An aspartate, flanked by isoleucines on a largely hydrophobic β-strand, marks the binding site of our target, a GrpB family protein from the Terrabacteria group. The binder is a 65-residue minibinder. All structures and binding outcomes here are computed predictions, not measurements.

Target sequence: MTRHGSPADACRTSVRGLAAKPIIDIALEVPDSTDEAMYVPDLEAAGYVLRIREADWFQHRLFKGPDININLHTFSAGCAEVDRMLVFRDWLRTNAADRELYARTKRELATRDWKYMQQYADAKTAVVKEIMARAEAATP

Starting binder sequence: QKISIPVERVKNTLRVRFEFKASDSDEVYVVEEELNLKDDDNSYEVSLKTGGISIRLIVFLYNFF

Co-folded model of the target and the binder:
Amino acid sequence: MTRHGSPADACRTSVRGLAAKPIIDIALEVPDSTDEAMYVPDLEAAGYVLRIREADWFQHRLFKGPDININLHTFSAGCAEVDRMLVFRDWLRTNAADRELYARTKRELATRDWKYMQQYADAKTAVVKEIMARAEAATP
Amino acid sequence: QKISIPVERVKNTLRVRFEFKASDSDEVYVVEEELNLKDDDNSYEVSLKTGGISIRLIVFLYNFF
Repeated sequence: MTRHGSPADACRTSVRGLAAKPIIDIALEVPDSTDEAMYVPDLEAAGYVLRIREADWFQHRLFKGPDININLHTFSAGCAEVDRMLVFRDWLRTNAADRELYARTKRELATRDWKYMQQYADAKTAVVKEIMARAEAATP
Repeated sequence: QKISIPVERVKNTLRVRFEFKASDSDEVYVVEEELNLKDDDNSYEVSLKTGGISIRLIVFLYNFF
């Protein structure tokens, strides 16, 4: 879905066999995500740390939360990618076959040698695209 | 203005608090929700539109991104 999982530190958290806590993703839409003064200082005061800026991908910002298993993502209001994420979630809630496909894909990728981060990201992206295509075709 | 999202995690419970105050208003919006991280339907959404400002908070179960 996103490319933010490329940093070298992500490699340590994906070691196969470790009992890692689940990652929780929070999406926050603000009026203008490029207006960082509007939200970054307050988020930092609450213990979030700005890690990634993706100006070329929906003006996305990624923060690590005070709990290291929390990722906070910021986007501008009306972001089409956030709406697509919600379509994806809703589809998986009601489609057991794709829910299992997605779960199986993540299990398989978690057992691979993750030192090839781009290969992991590409494989996950392909499965997500396939599922999204079905979800969008089913939505009028 | 102030946008704050304090989180607290105790075992399998995540408490998420959303606090918002617009700079031109005395109104403070506070919403708090507890999520059970072992439940399949572990998603939470809050939308706020006030003073021409639109803010939306969505919490996804792990593995979504």

That aspartate is the target's Asp25. In the starting design, binder Arg56, Ile58 and Phe60 pair backbone to backbone with target Glu29, Ala27 and Asp25. At one side, binder Ile5 lies against target Leu28, Leu43 and Tyr48. At the other, the binder's tail brings Phe64 and Phe65 to target Met85, on a helix. Each trial mutates the running best, which is initially this design.

In trial 1 we have the binder carrying K2I/D41P/I55K, which is predicted to underperform the running best. Binder Ile2 adds contact with target Leu43, and Pro41 meets target Arg99, but binder Gln1 loses its hold on target Met38. Lys55 makes only glancing contact, as the isoleucine did. The rearranged N-terminus may be the cost, though no mutation is isolated. The starting design stays.

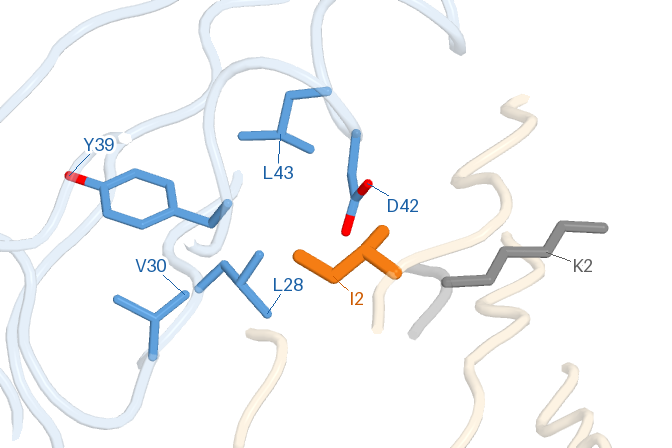
K2I near target Asp42 and Leu43, with the old binder laid onto the new pose, the old side chain gray, the new one orange and target residues blue. Here and below, any dashes link polar atoms that lie close in one sampled model; the text follows the consensus of the predictions, so the two can differ.

The bottom line on trial 2, I5M/R9F/S54M/F60Y, is much poorer predicted binding. Binder Tyr60 keeps its backbone pairing but loses the phenylalanine's contacts with target Leu86 and Arg89, perhaps because the hydroxyl fits badly against that helix. Binder Met5 trades target Leu28 and Leu43 for Ile26 and Leu72. Either change could contribute, and the set is dropped.

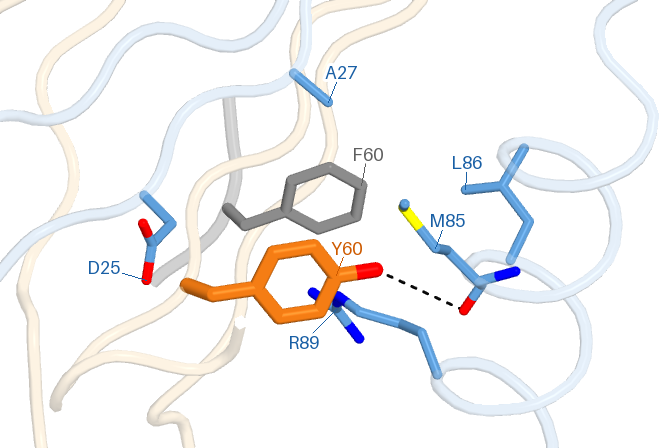
F60Y beside target Asp25, Met85, Leu86 and Arg89.

If I3Q/S54Q/R56M/L61Y, trial 3, is tested, it is expected to come out far behind the running best. The binder cannot be placed reliably, so there are no new contacts to read. Methionine cannot form the salt bridges that binder Arg56 makes with target Glu29 and Asp83, which is one plausible cause. Nothing is kept.

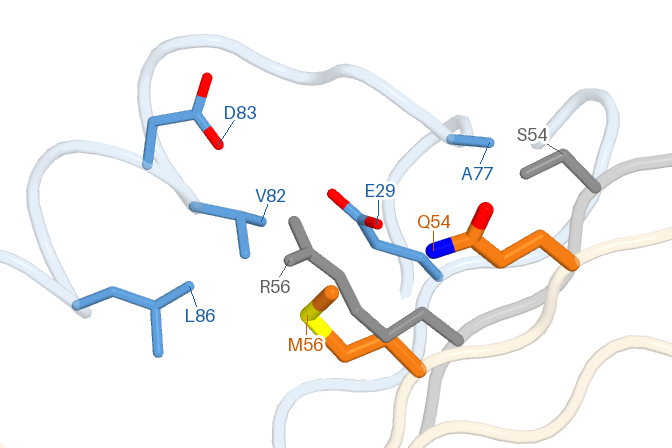
R56M/S54Q with target Glu29, Ala77 and Asp83.

In trial 4, the complex bearing L14I/I58W is modelled as looser than with the running best. Binder Ile14 still meets target Ile24. Trp58 retains target Leu86 and spreads onto Ala27, Glu29 and Val82, yet binder Ile5 comes away from target Leu28 and Leu43. A large ring may gain contacts locally while unseating another part of the binder. Both mutations are discarded.

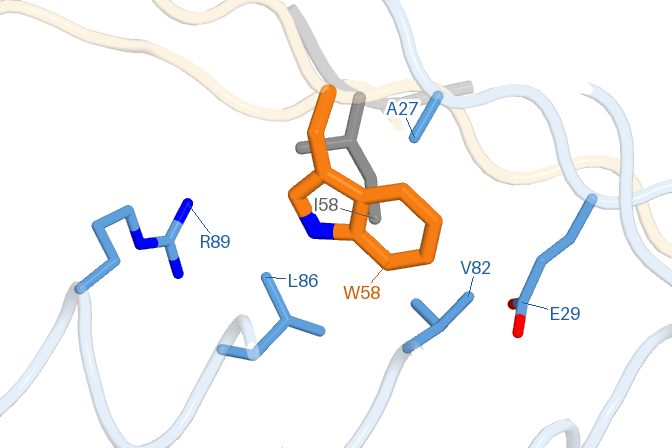
I58W among target Ala27, Glu29, Val82 and Leu86.

After K2R/I3L/F65Y, in trial 5, the binder shows a predicted gain in affinity over the running best. Binder Phe65 lay against target Asp25, His73 and Met85. Tyr65 instead hydrogen-bonds to target Glu81 and rests against Met85, Phe88 and Val128, a hydrophobic patch with a polar rim that seems suited to tyrosine. Binder Leu3 preserves the backbone bond to target Asp42, while Arg2 only grazes that residue. The credit belongs to the set, which becomes the running best.

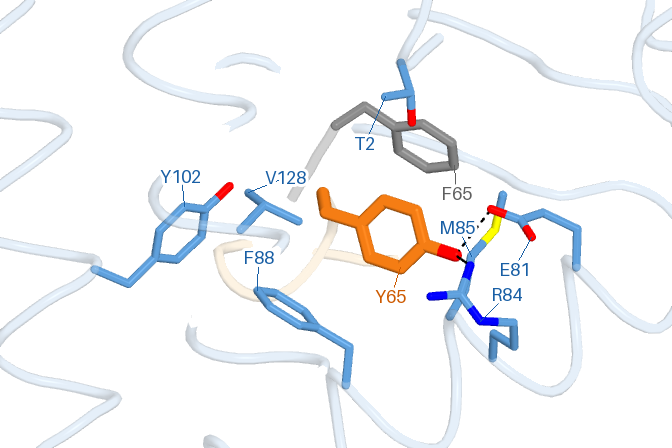
F65Y with target Glu81, Met85, Phe88 and Val128.

D40P/S54T, trial 6, is predicted to make the binder neither tighter nor looser than the running best. Binder position 40 has no lasting target contact as either residue. Thr54, with its extra methyl group, settles against target Ala77, apparently to little effect. The running best is unchanged.

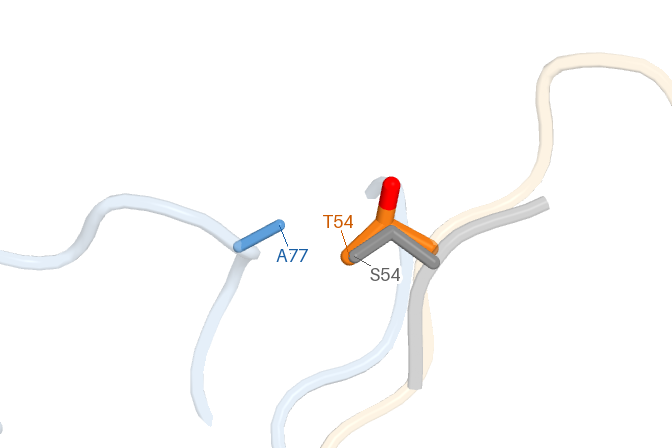
S54T next to target Ala77.

Trial 7 presents the binder carrying D41Q/L61A, which matches the running best in computed binding. Binder Gln41 replaces a salt bridge to target Arg93 with a backbone hydrogen bond and also meets target Arg99. Ala61 gives up most of the leucine's contact with target Ile24. Neither original side chain looks essential, but the pair is not adopted.

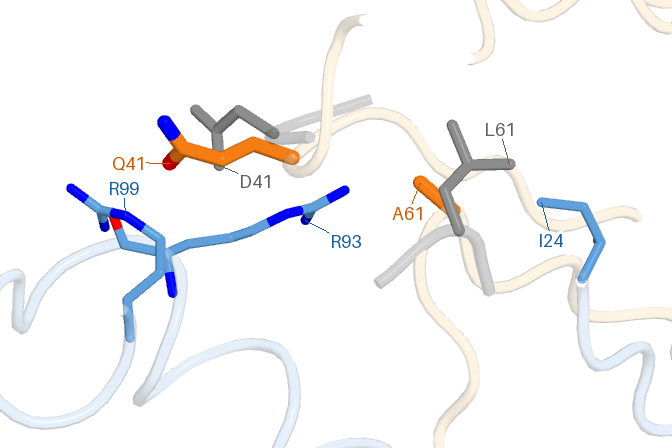
D41Q/L61A with target Ile24, Arg93 and Arg99.

For trial 8, L57V/L61A/Y62N/N63G, the verdict is improved predicted binding. Every side chain shrinks, and binder Val57, Ala61 and Asn62 only brush the target. Where binder Asn63 leaned on target Arg89 and Leu92, Gly63 pairs its backbone with target Ile23, and binder Phe64 gains a backbone bond to target Asp25. A slimmer, more flexible segment may follow the target's strand more closely. All four mutations are carried forward.

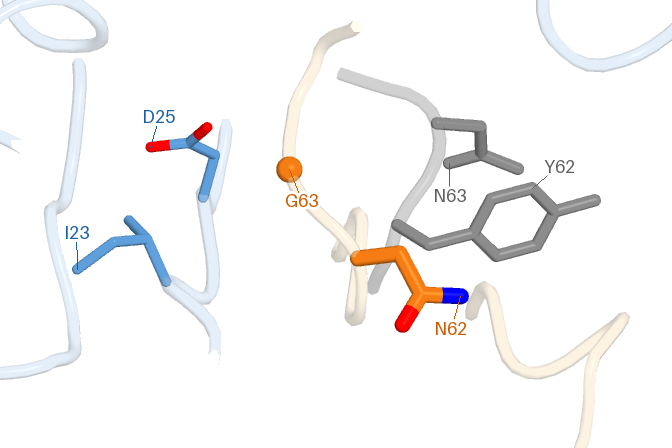
N63G/Y62N near target Ile23 and Asp25, with the old binder superimposed on the new pose.

Put to the test, S4G/S54H/R56A/F60A, trial 9, is expected to fall far behind the running best. Both alanines keep their backbone pairing. However, binder Ala56 loses the salt bridges to target Glu29 and Asp83, and Ala60 loses the ring's contacts with target Asp25, Met85, Leu86 and Arg89. The replaced serines were marginal to the interface. This suggests that strand pairing needs side-chain support, and the set is rejected.

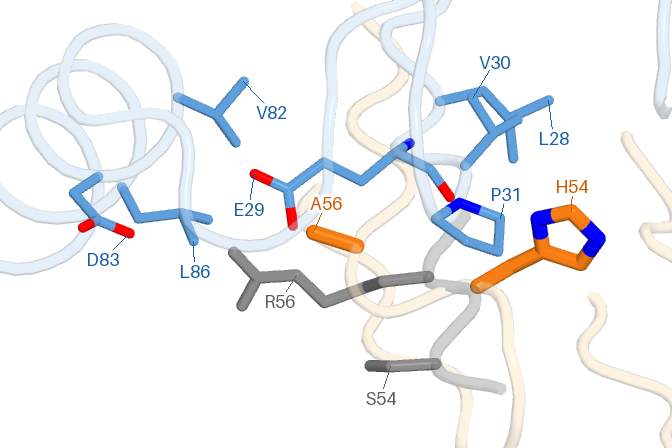
R56A/S54H with target Glu29, Pro31 and Asp83.

The complex formed in trial 10, with L3M/V7E/L14W/I58V, is predicted to be far looser than with the running best. No dependable binding geometry emerges, so we can reason only from the old contacts. Binder Glu7 puts a charge where valine met target Pro66 and Ile70, Trp14 adds bulk by target Ile24, and Val58 has less reach toward target Leu86. None is retained.

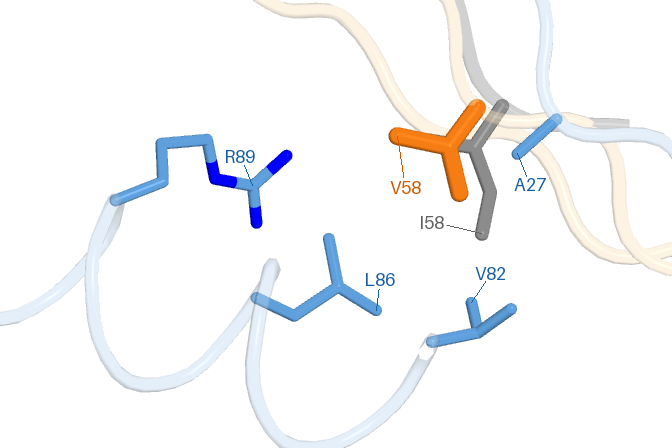
I58V with target Ala27, Val82 and Leu86.

After R2K/F64H, in trial 11, the binder shows a large computed loss in affinity relative to the running best. Binder position 2 skims target Asp42 either way. Binder Phe64 by now lies among target Asp25, Ala27, His73 and Met85, and of these His64 keeps only Met85. Binder Tyr65 also loses its bond to target Glu81. The smaller, more polar ring probably fills this pocket poorly, and the pair is dropped.

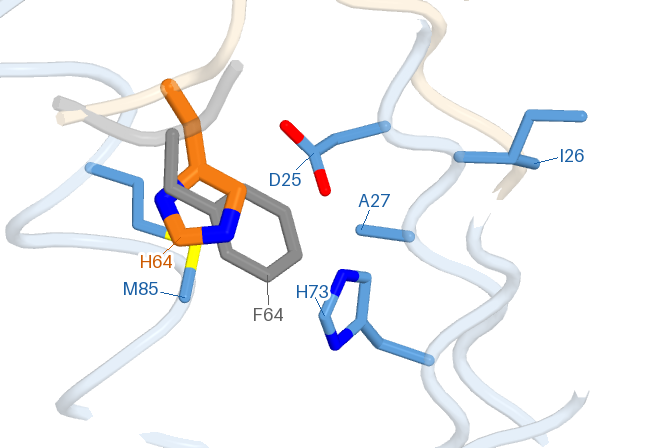
F64H among target Asp25, Ala27, His73 and Met85.

D41G/F64Y, trial 12, is expected to make a much looser binder than the running best. Binder Tyr64 gains a hydrogen bond to target His73 and contact with Pro7, but leaves target Ala27. Gly41 loses the salt bridge to target Arg93. Since trial 7 tolerates losing that bridge, suspicion falls on the added hydroxyl or on glycine's flexibility. The running best stands.

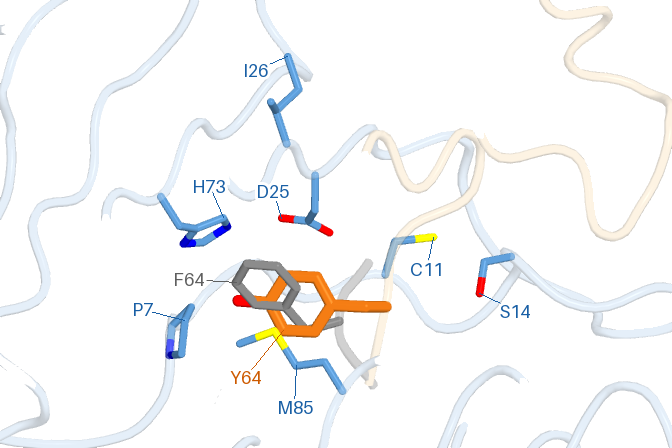
F64Y with target Pro7, Asp25, His73 and Met85.

In trial 13 we meet the binder carrying R9D/I53L, which is predicted to underperform the running best by a wide margin. Binder Arg9 lay along target Lys21, but Asp9, despite its complementary charge, turns to target Ile68. Leu53 keeps the contact with target Pro31. Binder Ile5 loses target Leu28 and Leu72, so the N-terminal segment may be less well seated. Neither mutation is kept.

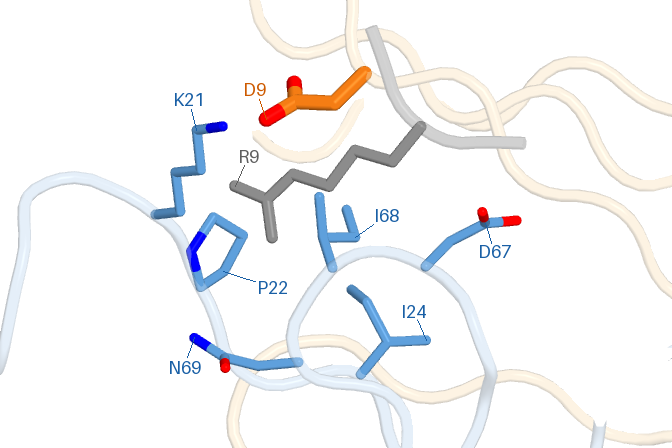
R9D near target Lys21, Asp67 and Ile68.

The bottom line on V7A/S54I, trial 14, is far poorer modelled binding. Binder Ala7 seems too short to cover target Pro66 and Ile70 as valine did, and Ile54 stays peripheral, like the serine. Target Met38 also loses its backbone bond with binder Gln1 and its contact with binder Ile55. The pair is set aside.

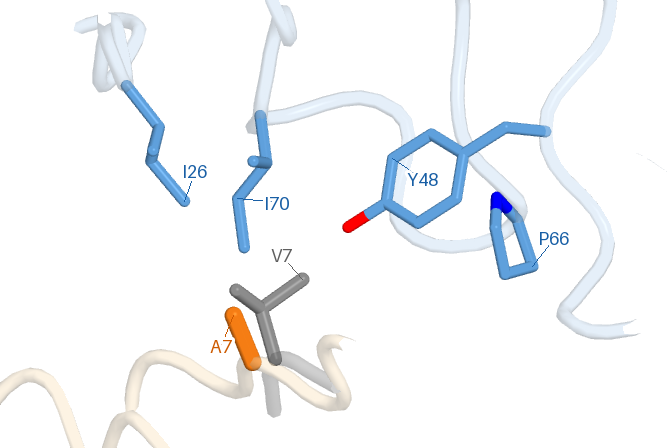
V7A with target Tyr48, Pro66 and Ile70.

If D40P/D41Q, trial 15, is tested, it is expected to come out ahead of the running best. Binder Pro40 and Gln41 only graze target Arg93, and the salt bridge from binder Asp41 is gone, while binder Leu3 gains contact with target Met38. These contacts do not readily explain the gain, though proline may steady the loop. Each mutation appeared earlier in a neutral trial, so context seems to matter. Both enter the running best.

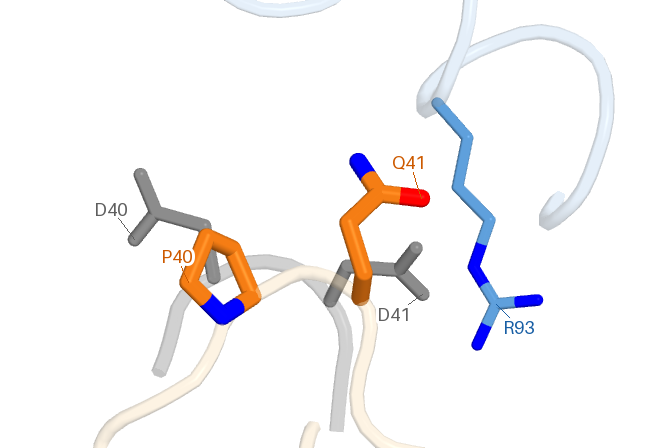
D41Q/D40P beside target Arg93.

With L37F/N42D/Y65E, in trial 16, the modelled complex is far looser than with the running best. Binder Glu65 abandons the tyrosine's site at target Glu81, Met85, Phe88 and Val128, where a carboxylate would face hydrophobic surface and a like charge. Binder Phe37 loses the leucine's contact with target Ile24, and position 42 remains marginal. The set is discarded.

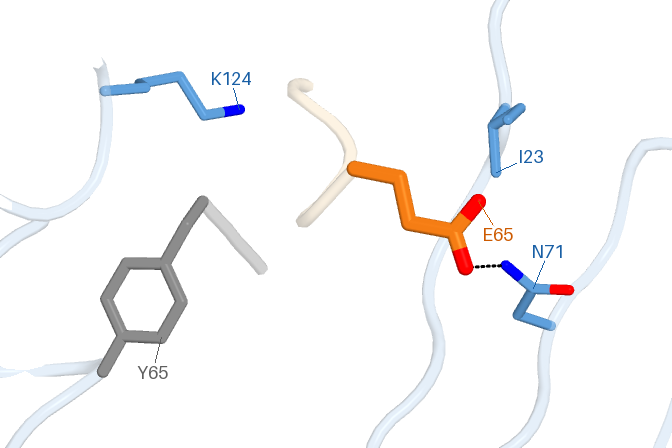
Y65E with target Ile23, Asn71 and Lys124, the old binder overlaid on the new pose.

After A61P/F64I/Y65F, in trial 17, predicted affinity falls well below that of the running best. Binder Ile64 touches target Met85 and Phe88 but no longer Ile26, Ala27 or His73. Phe65, lacking a hydroxyl, loses the bond to target Glu81 and moves toward Asp25 and His73. Pro61 stays at the fringe. The tail resembles its starting arrangement, which is apparently less favorable, and nothing is carried forward.

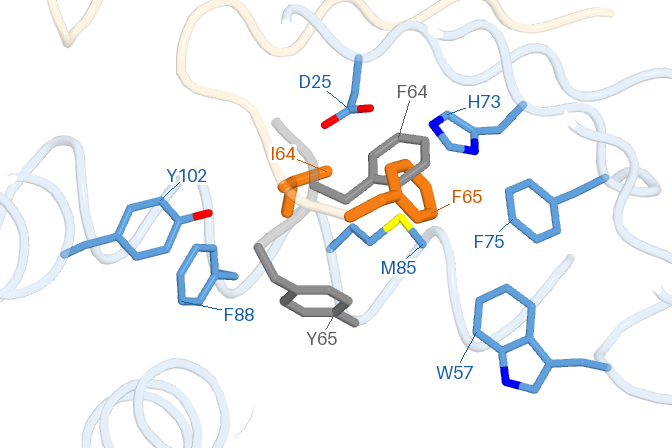
Y65F/F64I with target Asp25, His73, Met85 and Phe88, the old binder laid onto the new pose.

R56Y/F64Q/Y65H, trial 18, is predicted to give a far looser binder than the running best. The pose shifts, and binder Tyr56 pairs with target Ala27 instead of Glu29, without the arginine's salt bridges. Gln64 leaves the phenylalanine's pocket, and His65 retains only target Met85. Weakening the strand and tail anchors together may let the pairing slip. The running best is retained.

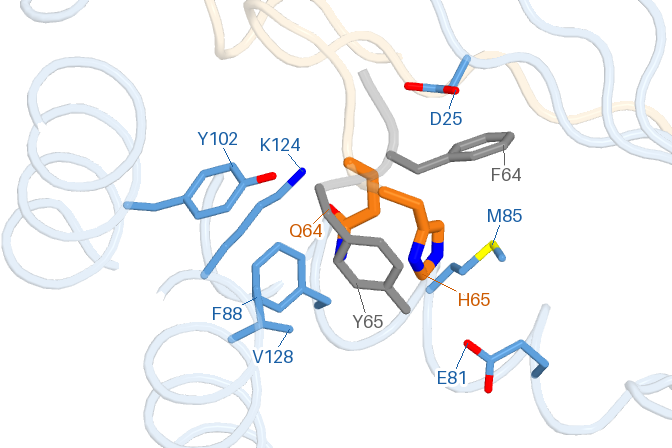
Y65H/F64Q with target Glu81, Met85 and Tyr102, the old binder superimposed on the new pose.

Trial 19 presents the binder carrying S4V/R9Q/F64A, which greatly underperforms the running best in predicted binding. Binder Ala64 keeps target Asp25 and Met85 but no longer reaches Ile26, Ala27 or His73, probably leaving the pocket underfilled. Gln9 moves from target Lys21 to Ile68, Val4 finds no stable partner, and binder Ile5 loses target Leu43 and Leu72. These mutations are dropped.

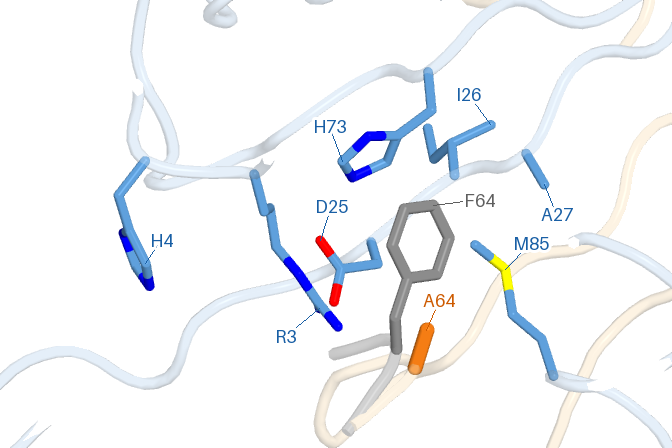
F64A among target Asp25, Ile26, Ala27, His73 and Met85.

The overall best is the design from trial 15, which accumulates K2R/I3L/D40P/D41Q/L57V/L61A/Y62N/N63G/F65Y. It is predicted to bind far better than the start, and its interface is modelled with confidence.

Final binder sequence: QRLSIPVERVKNTLRVRFEFKASDSDEVYVVEEELNLKDPQNSYEVSLKTGGISIRVIVFANGFY

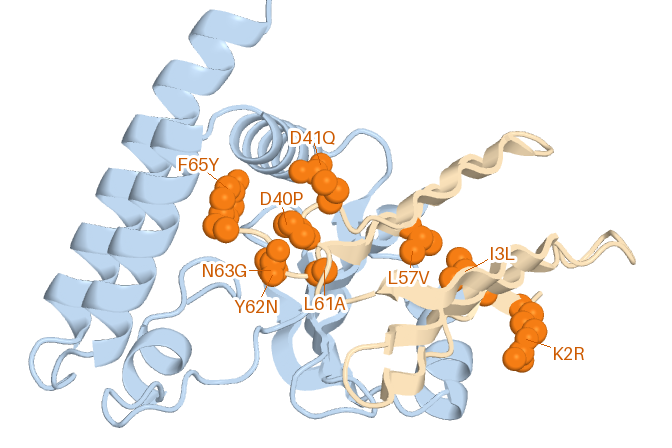
The whole final complex, with the target pale blue, the binder pale orange and side chains that differ from the start as orange spheres.

The predictions favor a binder strand that pairs with target Asp25, Ala27 and Glu29 and supports that pairing with side chains. Binder position 56 wants arginine for target Glu29 and Asp83, position 58 a medium aliphatic residue for target Leu86, and position 60 phenylalanine against the same helix. Small residues at binder positions 61 to 63, ending in glycine, lead into an aromatic tail. There, Phe64 fills the pocket by target Ala27, His73 and Met85, while Tyr65 bonds to target Glu81 and covers Phe88 and Val128.

On the other flank, the favored binder uses aliphatic side chains: Leu3 against target Met38 and Tyr39, Ile5 against target Leu28, Leu43 and Leu72, Val7 against target Pro66 and Ile70, and Leu14 and Leu37 against target Ile24. It also keeps Arg9 and has proline and glutamine at positions 40 and 41.

The predictions argue against replacing binder Arg9, Arg56, Phe60 or Phe64, even with a similar ring at the last two. They also disfavor acidic residues at binder positions 7 and 65, alanine at 7, and extra bulk at 14, 37 and 58, or anything larger than threonine at 54. Because every trial combines mutations, these preferences for single positions remain inferences.